# A helical minibinder against a DUF3806 domain

A leucine stands out from a helix of the DUF3806 domain-containing protein of Pseudomonadota, offering a partner both a hydrophobic side chain and a backbone hydrogen bond. Two loops flank this helix, one rich in glycine, the other bearing a proline and a phenylalanine.

Target sequence: MAEINVISEEIQKELEGLAEKGLVLLSLSEHTSPPEIVAAITELTRDYRANQRVMDDDVIYALGALLGWQYVKGLNWHWGSVVWDFDEANGAIGVLNHDNSLFNNPIGWMDNIMASEGGVPFMLSYNMIAAGQAPVFEANSASGLY

Starting minibinder, 77 residues: SKAEARKAWLNKMKKYAEELAEKLDSDAESEAKAKVKRIEKALETSSDEKKFDLLEDALMDYEEDIQKILKEEKEEN

A model of the two together, with the target as the first chain:
């Protein structure tokens, strides 16, 4: 069972600041379309992996927050705080679709992708949802693939 | 469960690949669809976890190629 709450104004401002840093890292303006921003995040992450670069926490947070904001701006998702199984230690901040059936923790996702050997799925996942190709789950389940 | 979510997502990935192929002209569409099917066939003997990762990787490459083609067509017009 997922408990879903609105994030504080303080956290909102922190996420906005991180997203601005993400745009600077990519040399993109805030007017760049959400799909283009997600593609750029994907490409930069692949470049880090291909060149065996270590991604500092600052970069992970910036790119992860920026990725999450593209769900908000481009897909009409919203930020939220989720606690699973009534256990406050089992929780995360991320983005949720309109009925809270889908959840994504973009900072944690970026961190996990950089620690893994698989592909970098940000663009694929985002574009699939934009195309209406997301699985159907129960409202307020906060279901995540990643 | 995570396994159920991944299976549901895998089914959507196949459908998404078909929709992307439909945006191409007939020659590019046929090659793109054949590439996806050959990859899926080669992955049928993999574990469910490995199959998901390999198909996802193949679809990432496929999507990147398609989006570049679509962007070039838009810029020509």

The leucine is target L124, and binder helices 1 and 3 meet over it. All structures and binding effects described here are computed, not measured. Each variant is made from and compared with the best design so far, called the reference.

## Around the target's central helix

Consider F52->A with E63->F. Binder F52 rests on target L145, while E63 lies against target M123 and L124 and hydrogen-bonds to N127 and the L124 backbone. Predicted affinity is sharply lowered, and no reliable binding mode emerges. Lost packing, lost hydrogen bonds or both may be responsible.

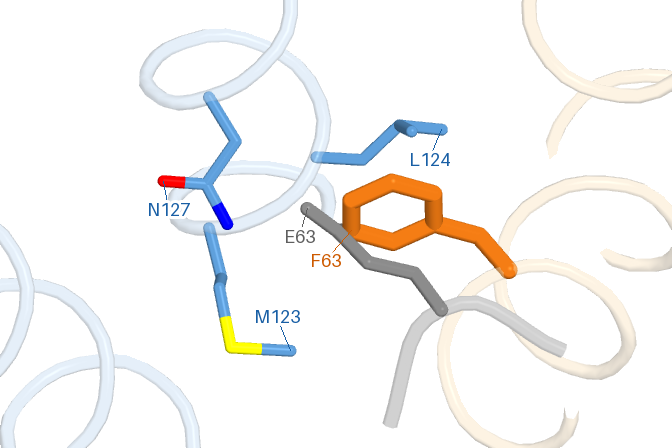
E63->F beside target M123, L124 and N127, with the old side chain gray, the new one orange and target residues blue. Here and below, any dashes link polar atoms that lie close in one sampled model; the description keeps to bonds found in a majority of the models.

Binder Y16 spreads across target L124, N127, M128, A131 and Q133, and E56 touches target P121 and hydrogen-bonds to Y146. Following Y16->M and E56->L, the target is predicted to be bound less well. The new contacts are uncertain, but methionine lacks the ring's broad face and leucine cannot keep the hydrogen bond.

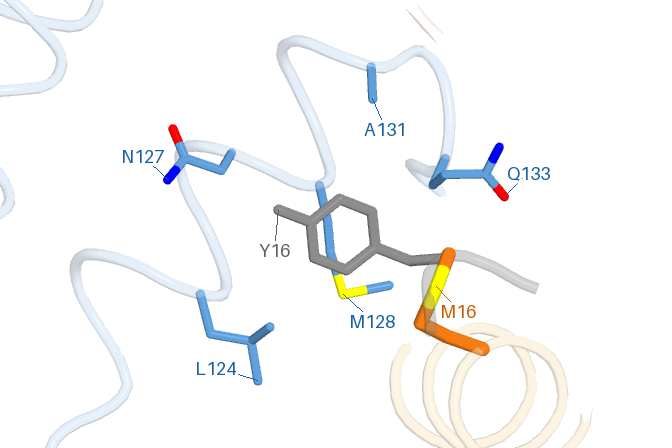
Y16->M among target L124, N127, M128, A131 and Q133.

W9->R replaces a ring lodged among target M128, I129, A134, P135 and L145, while Y16->F trims the hydroxyl from the ring on the central helix. Together they leave the modelled hold far looser, with no dependable placement. A charge in tryptophan's nonpolar surroundings is a plausible cause, though neither mutation is tested alone.

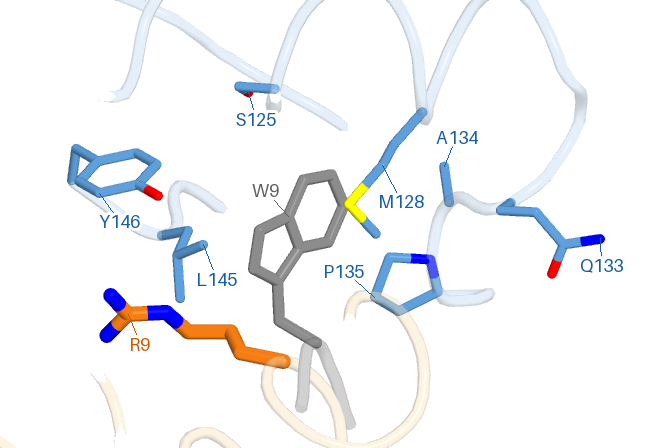
W9->R, overlaid on the reference pose, near target M128, P135 and L145.

Binder A8 touches target P135. If A8->V is introduced along with Y16->M, again removing the ring from target L124 and M128, binding is expected to weaken greatly. The complex is poorly defined. Both variants carrying M16 lose ground, which casts suspicion on it without clearing its companions.

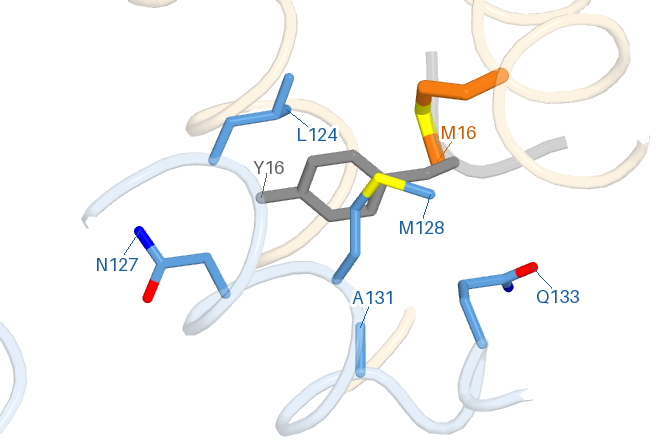
Y16->M facing target L124, N127, M128, A131 and Q133.

Next come F52->L, at the contact with target L145, and Q67->E, where the binder only grazes target N127. Computed binding worsens greatly. With no trustworthy structure, the few original contacts do not explain so large a loss.

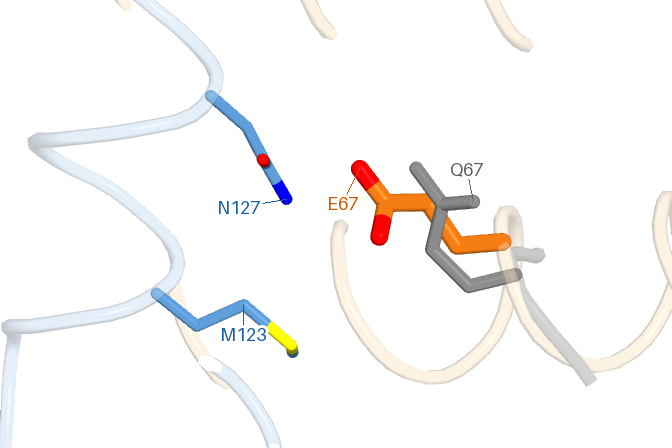
Q67->E, overlaid on the reference pose, beside target M123 and N127.

Consider E63->Q alone, at the side chain that hydrogen-bonds to target N127 and the L124 backbone. Predicted affinity falls steeply, and the binder finds no convincing position. Glutamine has nearly the same shape, so the carboxylate itself probably matters: both of its oxygens accept hydrogen bonds, and its charge suits the free backbone NH groups near the start of a helix.

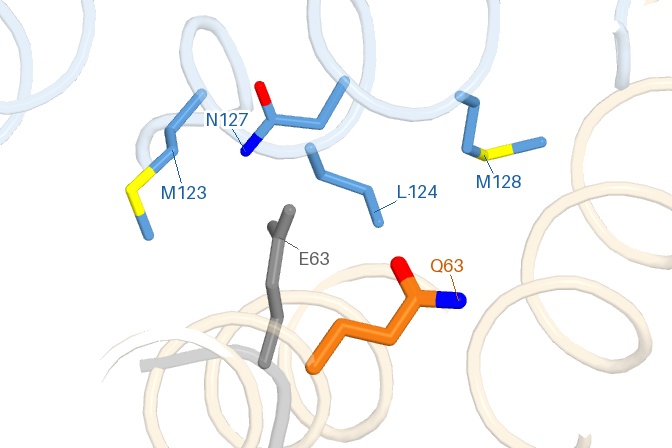
E63->Q, overlaid on the reference pose, with target M123, L124, N127 and M128.

Y16->E, a single mutation of the ring covering target L124, M128 and A131, leaves the predicted hold much looser. No clear arrangement results. A short, charged side chain presumably covers this largely nonpolar patch poorly and is costly to strip of water.

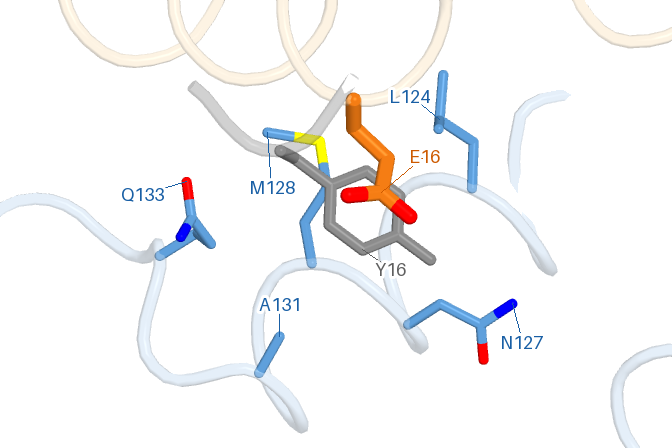
Y16->E against target L124, N127, M128, A131 and Q133.

Binder W9 and M13 both lean on target M128, with W9 also reaching P135 and L145. If W9->F and M13->F are introduced, binding is expected to weaken. The geometry is uncertain, but hydrophobic character alone seems insufficient, and size and shape may count at either position.

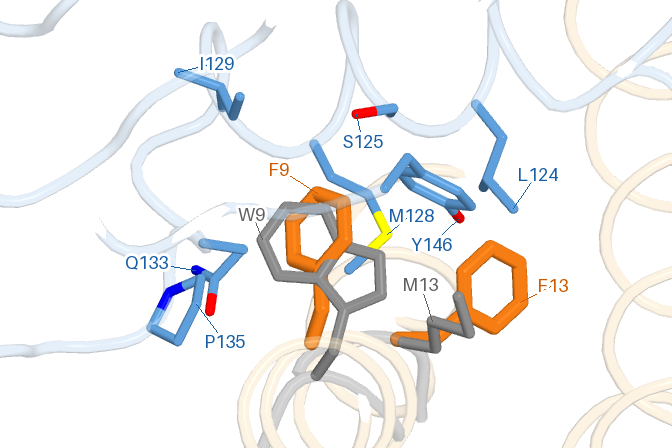
W9->F and M13->F near target L124, M128, I129 and P135.

## The flanking loops

K15->H alters a contact with target Q133, and M60->F alters a side chain fitted against target G119, V120, P121 and L124. With both, modelled binding worsens greatly, and no credible complex forms. A rigid ring may fit badly where methionine can bend, although H15 could share the blame.

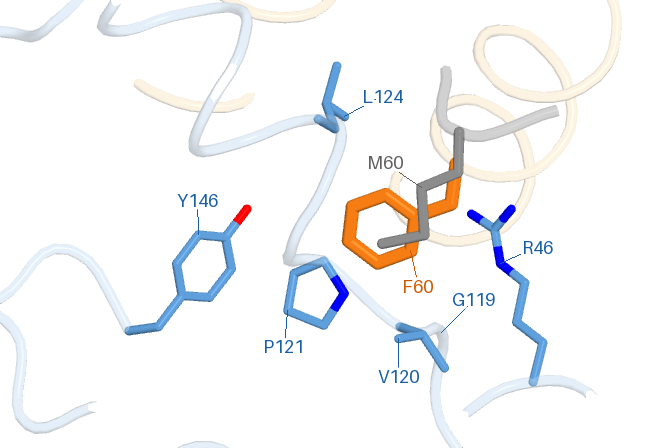
M60->F beside target G119, V120, P121 and L124.

Consider A8->R with E19->Q, still on the starting design, where A8 touches target P135 and E19 hydrogen-bonds to target Q133. Predicted affinity is greatly raised, and this variant becomes the reference. Binder R8 lies along target P135 and F137 and hydrogen-bonds to the V136 backbone. Q19 keeps the bond to target Q133 and adds one to the A131 backbone. Elsewhere, binder M13 gains contact with target L124 as L59 largely gives it up, and E56 loses its bond to target Y146. The new backbone bonds plausibly secure helix 1, but the credit cannot be divided between the mutations.

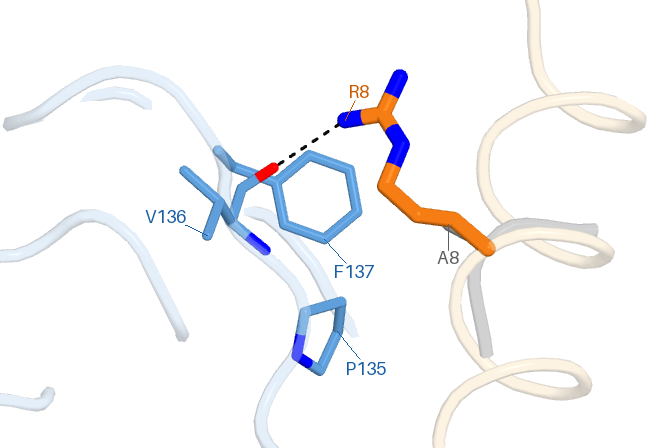
A8->R alongside target P135, V136 and F137.

Binder L59 now only brushes target L124, while M60 still sits against the G119 loop. Following L59->F and M60->H, the target is predicted to be bound far worse. The binder's placement is unresolved. This second ring at position 60 again suggests a poor fit, though added bulk at 59 may contribute.

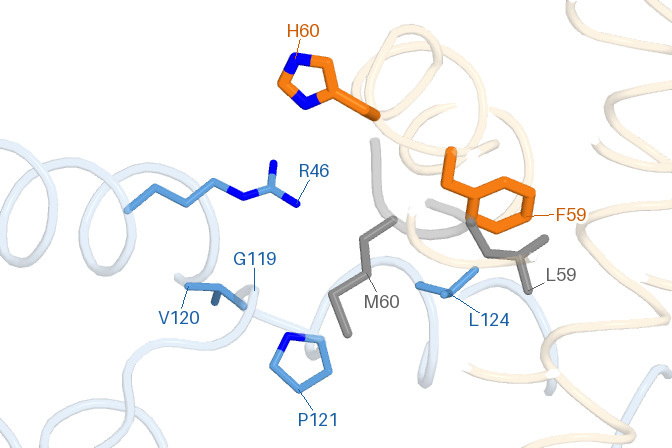
M60->H and L59->F, overlaid on the reference pose, near target G119, V120, P121 and L124.

K12->G removes a side chain lying across target Q133, A134 and P135. It leaves the modelled hold tighter and is carried forward. G12 merely skims target M128 and Q133. Binder M13 gains target S125, while W9 loses target I129 and Q19 loses its bond to A131. These contacts do not readily explain the gain; perhaps helix 1 settles more comfortably without the lysine.

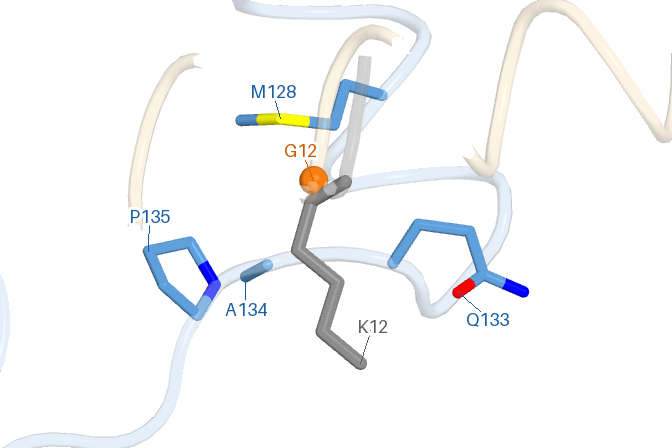
K12->G opposite target M128, Q133, A134 and P135.

Binder E18 has no lasting contact with the target, whereas M60 meets target G119, V120, P121 and L124. If E18->Y and M60->I are introduced, binding is expected to improve, and both join the reference. I60 keeps the same four partners, Y18 finds none, and binder D57 gains contact with target G118. A compact aliphatic group may suit this loop better than a ring, although an indirect effect of Y18 is not excluded.

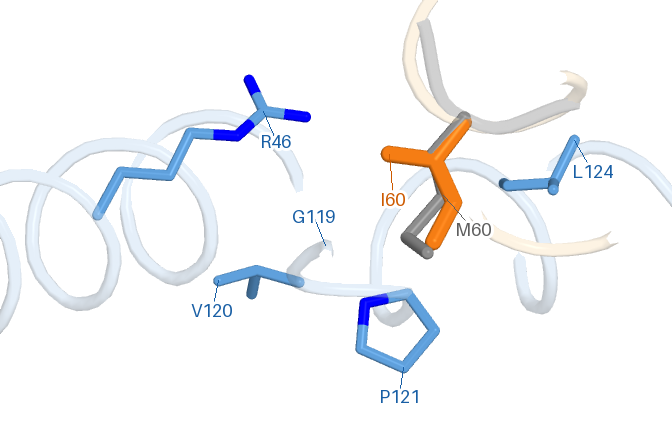
M60->I with target R46, G119, V120, P121 and L124.

## The rim of the site

K2->E changes a residue with no steady target partner, and A5->K changes one resting on target F137. With the pair, computed binding holds about level, so the reference stands. K5 still touches F137 and E2 remains free, suggesting a tolerant edge.

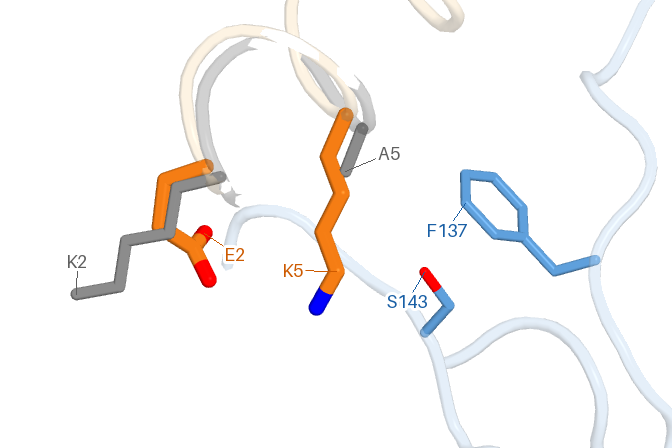
A5->K and K2->E with target F137 and S143.

Consider E56->H with E64->D. Binder E56 now only grazes target P121 and L124, and E64 forms a salt bridge with target R46. Predicted affinity is lowered. H56 contacts target P121 and hydrogen-bonds to Y146, and binder W9 trades target G144 for I129. D64 keeps the salt bridge but lies near target E43, so repulsion between the two acids may outweigh the added contacts.

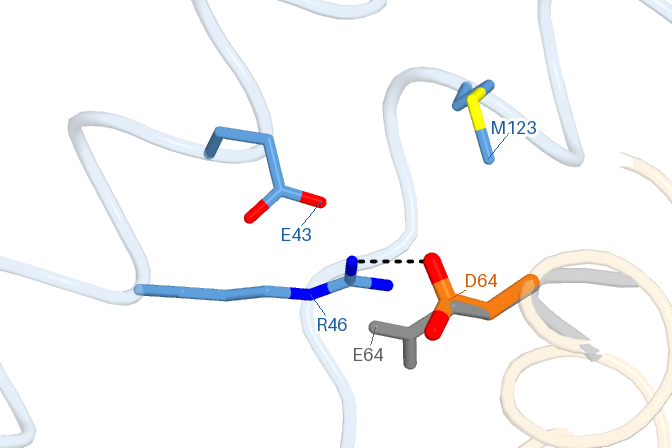
E64->D near target E43, R46 and M123.

Following K2->E alone, at a position without stable target contact, the target is predicted to be bound about as well as by the reference, which is retained. E2 finds no partner either. The result implies that A5->K is also roughly neutral.

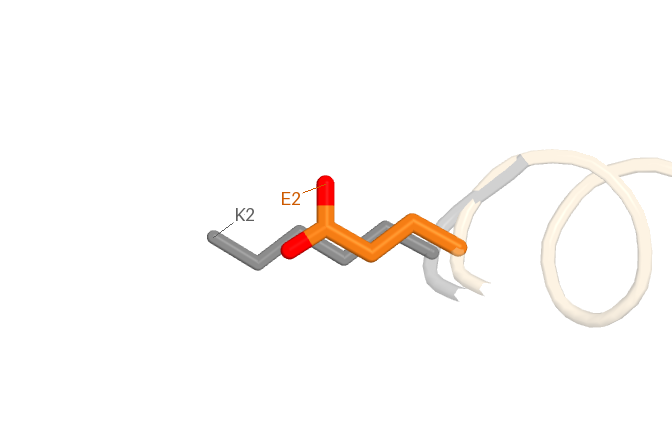
K2->E, with no target residue near enough to draw.

## The interface as a whole

The best design carries A8->R, K12->G, E18->Y, E19->Q and M60->I. It is predicted to bind far better than the starting design, through a confidently modelled interface.

Final sequence: SKAEARKRWLNGMKKYAYQLAEKLDSDAESEAKAKVKRIEKALETSSDEKKFDLLEDALIDYEEDIQKILKEEKEEN

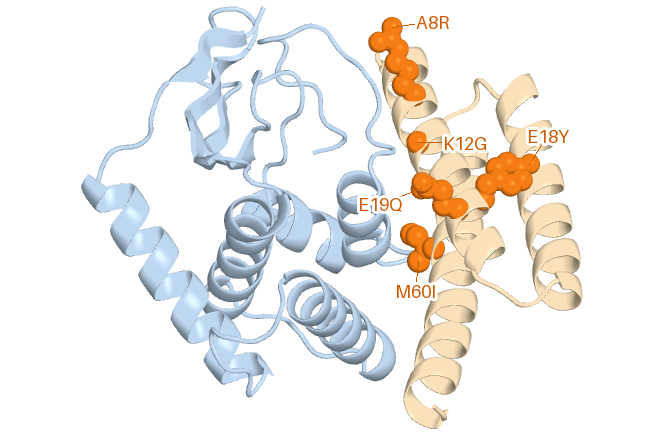
The final complex, with the target pale blue, the binder pale orange and side chains that differ from the start as orange spheres.

On binder helix 1, the predictions favor a hydrophobic core of W9, M13 and Y16 around target M128, with glycine preferred to lysine at position 12. Hydrogen bonds border this core, from binder R8 to the target V136 backbone and from Q19 to target Q133, a pair whose benefit is seen only jointly. On helix 3, they favor an aliphatic residue at 60 against target P121 and L124, and glutamate at 63 for target N127 and the L124 backbone. The best design also retains D57 on the target G119 backbone and E64 opposite target R46.

The predictions argue most directly against an acid at binder position 16 or a neutral amide at 63. On evidence from paired mutations, they also discourage replacing W9 or F52, placing a ring at 60 and shortening E64. Positions 2 and 5 appear to tolerate the charges tried, with no expected gain in affinity.